# Substitutions in a minibinder for trehalose 6-phosphate phosphatase

The target was trehalose 6-phosphate phosphatase from *Magnetospirillum*.

Target sequence: MSRGRRSLALFLDIDGTLIDLAPKPHLVEVPGFLPPLLRELAERLDGALALVSGRALAEVDRLFPGLDTAAGSHGGEWRLDGTMRAGVAAIPELDALAAGAETLPGILVERKPMGVAMHYRDNPQLAGQVRALARRTIERADQSLRLIDGKSVVEVVPAGIDKGTAITRFMNAPAFMGRVPVYVGDDVTDECGFRAVNRLDGVSIRVGGTQGSAANRELSSPRAVRRWLKILHRQATGGNHAQS

Starting minibinder: DPDGFTQEELDLLVELAAERGDPKLLRFMKALRDGDESVPFNEVIENIIKILEFFPDPEEELAELKRRRAR

All structures and binding effects described here were predicted by computation, and none was measured.

## Step 1: Glu43 to His, Val44 to Thr

The binder loop substitutions Glu43 to His and Val44 to Thr were together predicted to stabilize the complex. Glu43 had lacked a steady partner. His43 made a backbone-to-backbone hydrogen bond with target Leu8, rested against Leu8, Leu45, Gln235 and Ala236, and hydrogen-bonded to the backbones of Leu232 and Ala236. The binder shifted, and its residue 44 moved from target Gln235 to Arg5. This design became the template, the best so far and the basis for comparison.

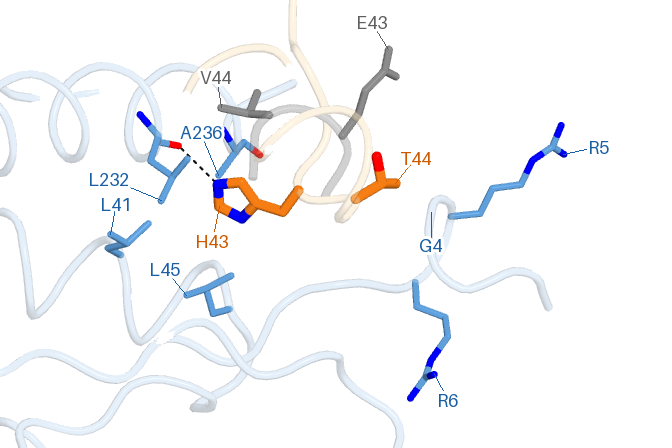
Glu43 to His and Val44 to Thr near target Arg5, Leu45 and Leu232, with old side chains gray, new ones orange and target residues blue. The close-ups each come from a single predicted structure, whose polar contacts are dashed; the description keeps to bonds found in a majority of the models.

## Step 2: Glu46 to Met

Changing Glu46 to Met in the binder's third helix was expected to reduce affinity, and was not retained. Both residues touched target Gly4 and shared a backbone hydrogen bond with it, so the contacts left the loss unexplained. An acid may simply have suited the target's arginine-rich N-terminus better.

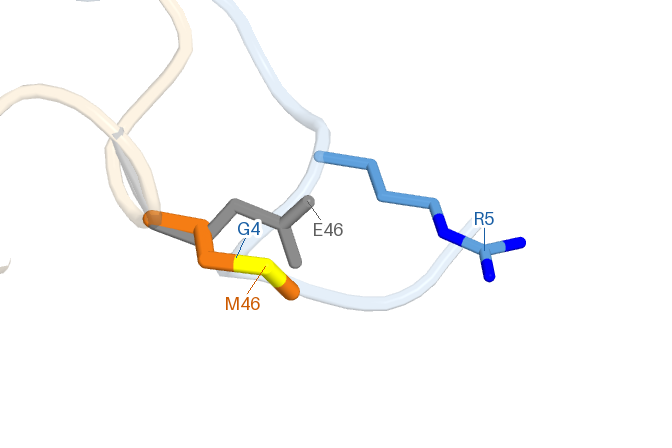
Glu46 to Met beside target Gly4 and Arg5.

## Step 3: Glu53 to Gln

Glu53 to Gln, in the same helix, left predicted affinity about level, and the template stood. The neutral amide gave up a salt bridge to target Arg217, and binder Ile45 lost its backbone hydrogen bond to target Gly4. Neither interaction appeared essential.

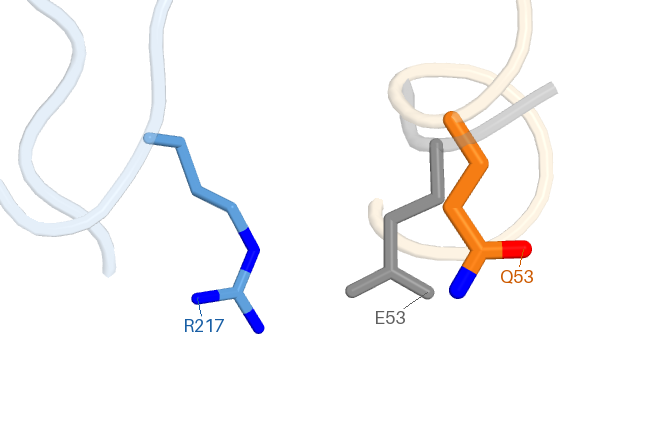
Glu53 to Gln near target Arg217.

## Step 4: Ser38 to His, Ile51 to Arg

Combining Ser38 to His with Ile51 to Arg was predicted to destabilize the complex severely, and both were discarded. In the template, loop residue Ser38 had no consistent contact, while Ile51 in the third helix lay against target Ile231. The variant could not be placed reliably on the target. Forcing a charge against a hydrophobic surface was a plausible cause, although the substitutions were not tested separately.

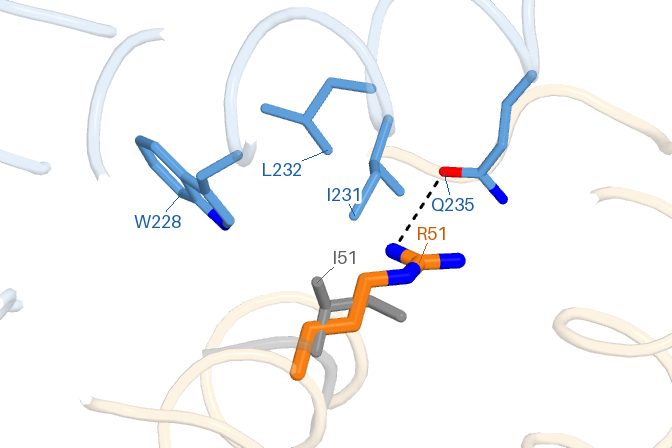
Ile51 to Arg with target Trp228, Ile231 and Leu232.

## Step 5: Asp3 to Ser, Glu37 to Arg

Two loop substitutions, Asp3 to Ser and Glu37 to Arg, were expected to reduce affinity sharply and were dropped. Asp3 had touched target Phe33, formed a salt bridge with Arg226 and bonded through its backbone to Arg227; serine only grazed target Lys230. Binder residue 37 remained peripheral. Removing two acids near a basic target helix probably weakened the charge match.

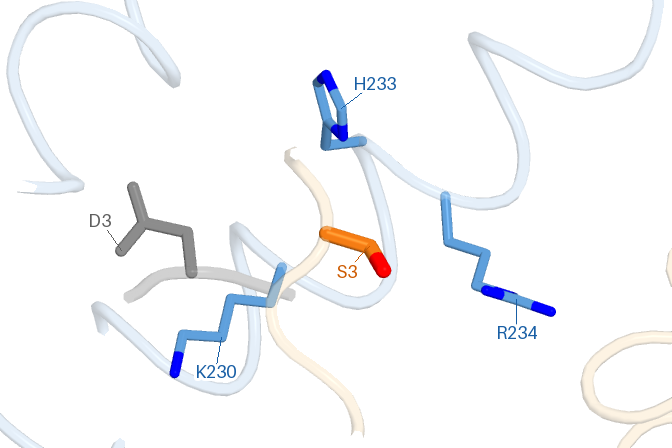
Asp3 to Ser near target Lys230, His233 and Arg234, with the old binder superimposed on the new pose.

## Step 6: Pro2 to Glu

Pro2 to Glu, in the binder's N-terminal loop, was predicted to stabilize the complex and entered the template. The backbone hydrogen bond to target Arg223 persisted, and binder Pro56 gained one with the backbone of target Ser220. Glu2 formed no salt bridge, so the benefit may have come from a freer backbone or longer-range attraction to the basic surface.

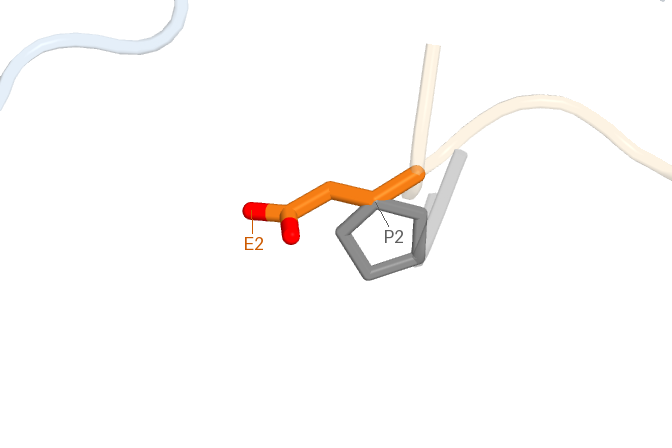
Pro2 to Glu, with no target residue near enough to be drawn.

## Step 7: Thr44 to Val

Reverting Thr44 to Val was expected to reduce affinity greatly, so threonine stayed. Valine settled on target Gln235 instead of Arg5, and the binder shifted. Binder His43 lost its hydrogen bonds to target Leu8 and Leu232 and its packing against Leu45. Exchanging a hydroxyl for a methyl group hardly altered size, yet apparently changed how the whole loop sat.

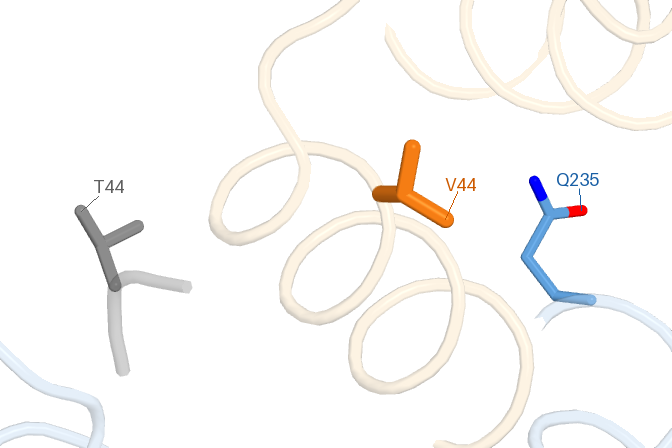
Thr44 to Val near target Gln235, with the old binder superimposed on the new pose.

## Step 8: Leu32 to Phe, Ile48 to Val, Pro56 to Gln, Lys66 to Glu

Together, Leu32 to Phe, Ile48 to Val, Pro56 to Gln and Lys66 to Glu were expected to enhance affinity, and all were carried forward. From the binder's second helix, the larger Phe32 reached target Ile231 as well as Arg234. In its third helix, the shorter Val48 kept target Leu8 and Trp228 but lost Leu232, Gln56 gave up backbone bonding to target Ser220, and residue 66 still had no steady contact. The aromatic packing may have outweighed these losses, but no substitution could be credited alone.

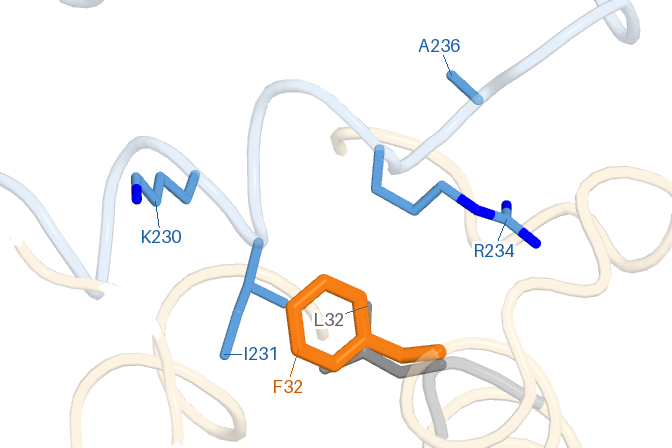
Leu32 to Phe beside target Lys230, Ile231 and Arg234.

## Step 9: His43 to Leu, Leu52 to Val

His43 to Leu with Leu52 to Val was predicted neither to stabilize nor to destabilize the complex appreciably, leaving the template unchanged. Leu43 preserved the backbone pairing with target Leu8 and packed against Arg44, Leu45 and Leu232, suggesting that histidine's side-chain hydrogen bond was replaceable. Binder Val52 no longer reached target Leu219 but retained Ile205, Arg217 and Trp228.

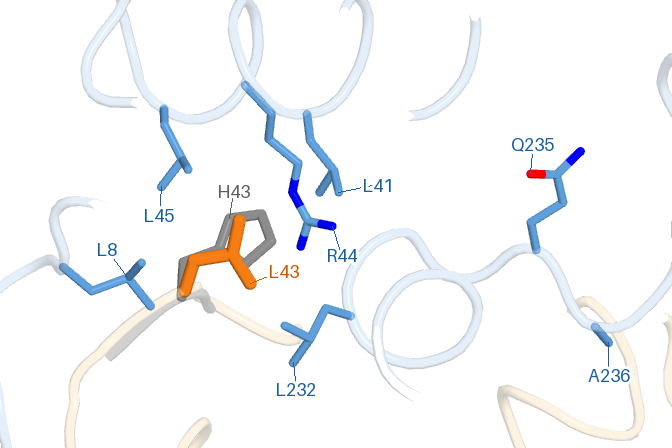
His43 to Leu among target Leu8, Arg44, Leu45 and Leu232.

## Step 10: Glu2 to Pro, His43 to Glu, Ile51 to Tyr, Gln56 to Ser

The set Glu2 to Pro, His43 to Glu, Ile51 to Tyr and Gln56 to Ser was predicted to destabilize the complex markedly and was rejected. Glu43 lost the backbone pairing and merely brushed target Leu8 and Leu45, hydrophobic neighbors ill suited to a carboxylate. Binder Tyr51 lost isoleucine's contacts with target Trp228, Ile231 and Leu232. These seemed the likeliest causes, since binder Pro2 gained a backbone hydrogen bond to target Arg223 and binder residue 56 stayed marginal.

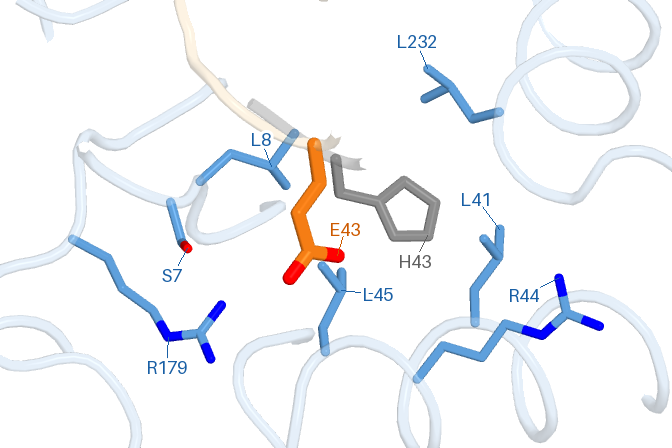
His43 to Glu among target Leu8, Leu45 and Leu232.

## Step 11: Glu46 to Asp, Pro58 to Tyr

In the third helix, Glu46 to Asp and Pro58 to Tyr were jointly expected to enhance affinity, giving a new template. Asp46 conserved both the charge and the contacts with target Gly4. Whereas binder Pro58 had only skimmed target Ser220, tyrosine hydrogen-bonded to target Arg227. That bond was a plausible source of the gain, though it was not isolated and other contacts also rearranged.

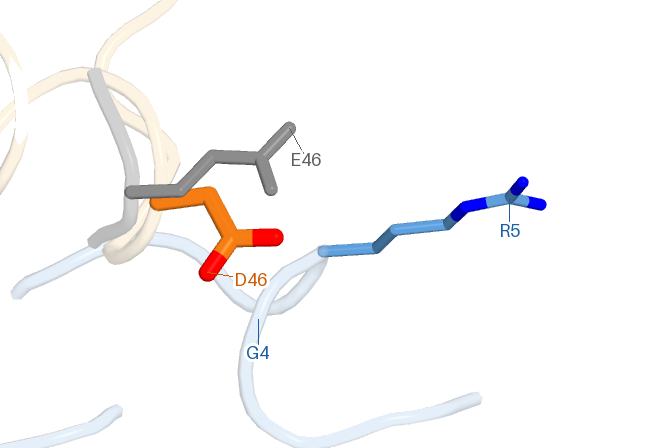
Glu46 to Asp beside target Gly4 and Arg5.

## Step 12: Phe5 to Arg, Phe28 to Glu

Phe5 to Arg and Phe28 to Glu were together predicted to destabilize the complex strongly, and neither was kept. Phe5, in the N-terminal loop, had lain against target Arg227, Lys230 and Ile231; arginine instead brought a like charge close to Lys230. In the binder's second helix, Glu28 kept target Arg234 but lost Ile231. Backbone hydrogen bonds from binder Asp3 and Gly4 to target Arg227 also disappeared. Lost hydrophobic packing and repulsion probably both contributed.

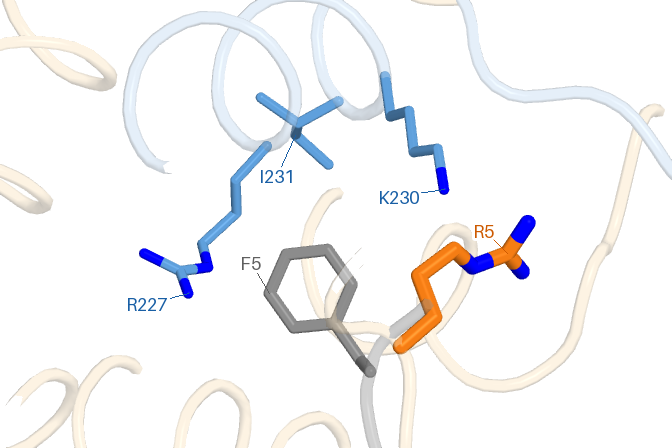
Phe5 to Arg near target Arg227, Lys230 and Ile231.

## Step 13: Pro40 to Glu

Little change in affinity was expected from Pro40 to Glu, and proline remained. Both loop residues made only glancing contact with target Arg234, and the added acid formed no salt bridge.

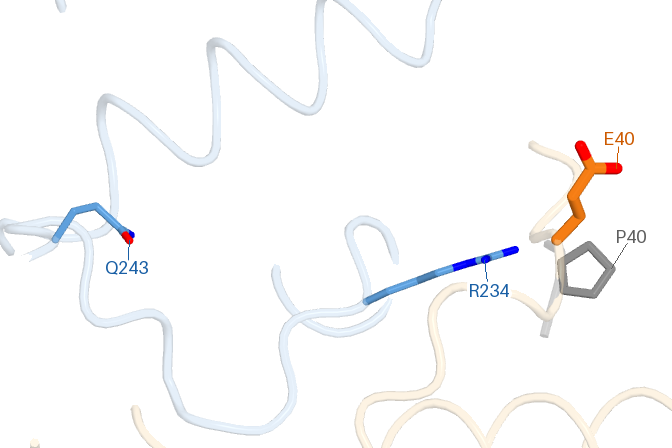
Pro40 to Glu near target Arg234 and Gln243.

## Step 14: Thr44 to Trp

Thr44 to Trp left the predicted stability of the complex essentially unaltered and was not adopted. Tryptophan still leaned on target Arg5, while contacts elsewhere were both lost and gained. Set beside valine, this suggested that staying on Arg5 mattered more than size or a hydroxyl group.

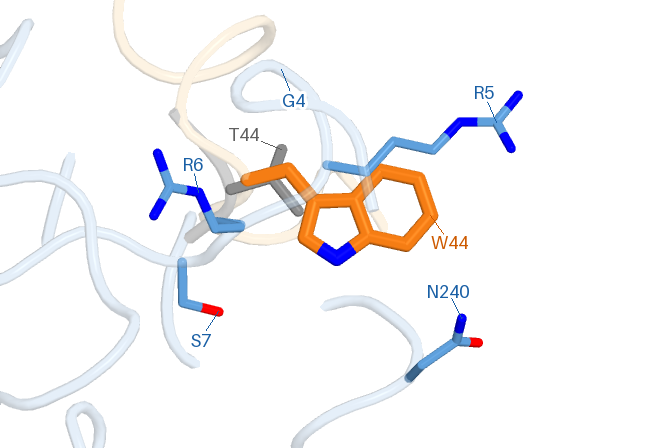
Thr44 to Trp beside target Gly4, Arg5, Arg6 and Ser7.

## Step 15: Asp3 to Glu, Glu9 to Asp

Asp3 to Glu with Glu9 to Asp was expected to leave affinity much the same, so the template was retained. Glu3 kept a salt bridge to target Arg226, though not to Arg223, and Asp9 in the binder's first helix still paired with target Arg227. Charge appeared to matter more than side-chain length.

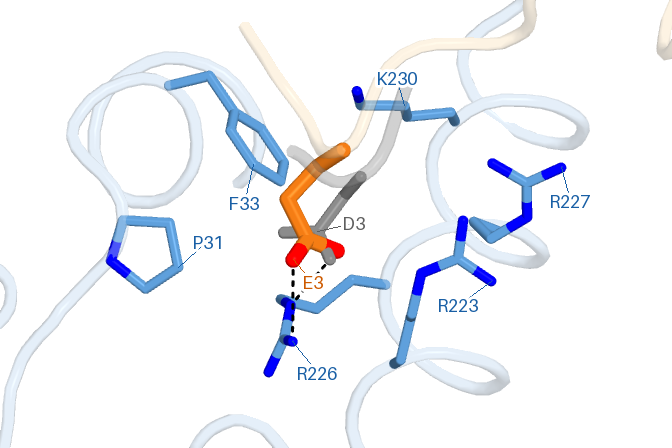
Asp3 to Glu near target Phe33, Arg223, Arg226 and Arg227.

## The resulting design

The best design was the template from step 11. It carried Pro2 to Glu, Leu32 to Phe, Glu43 to His, Val44 to Thr, Glu46 to Asp, Ile48 to Val, Pro56 to Gln, Pro58 to Tyr and Lys66 to Glu. Together these were expected to enhance affinity greatly over the start, and the interface was modelled with confidence.

Final minibinder: DEDGFTQEELDLLVELAAERGDPKLLRFMKAFRDGDESVPFNHTIDNVIKILEFFQDYEEELAELERRRAR

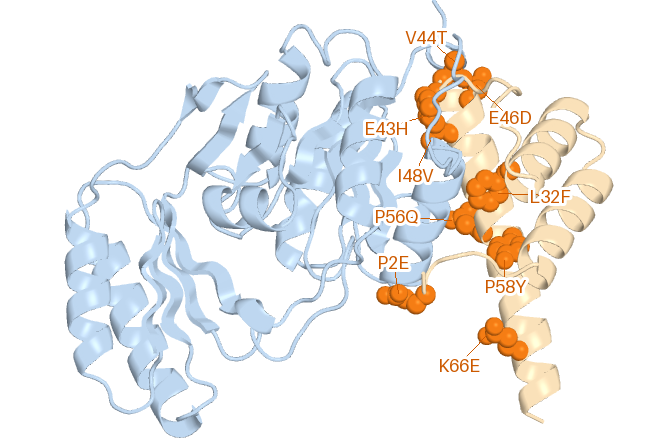
The final complex, with the target pale blue, the binder pale orange and side chains that differ from the start as orange spheres.

## What the predictions favored

The predictions favored hydrophobic cover for target Trp228, Ile231 and Leu232, supplied by binder Phe5, Phe28, Phe32, Ile51, Leu52 and Phe55. Around this patch they favored acids at binder positions 3 and 9, facing target Arg226 and Arg227, and also at positions 2 and 46. Binder Tyr58 offered a further hydrogen bond to target Arg227.

In the binder's central loop, His or Leu at 43 maintained backbone pairing with target Leu8, and Thr or Trp at 44 maintained packing on target Arg5. The clearest choice to avoid was Val at 44, followed by Met at 46. On the less direct evidence of combined substitutions, the predictions also disfavored Glu at 43, Arg or Tyr at 51, loss of the acid at 3, and charged residues in place of Phe5 and Phe28.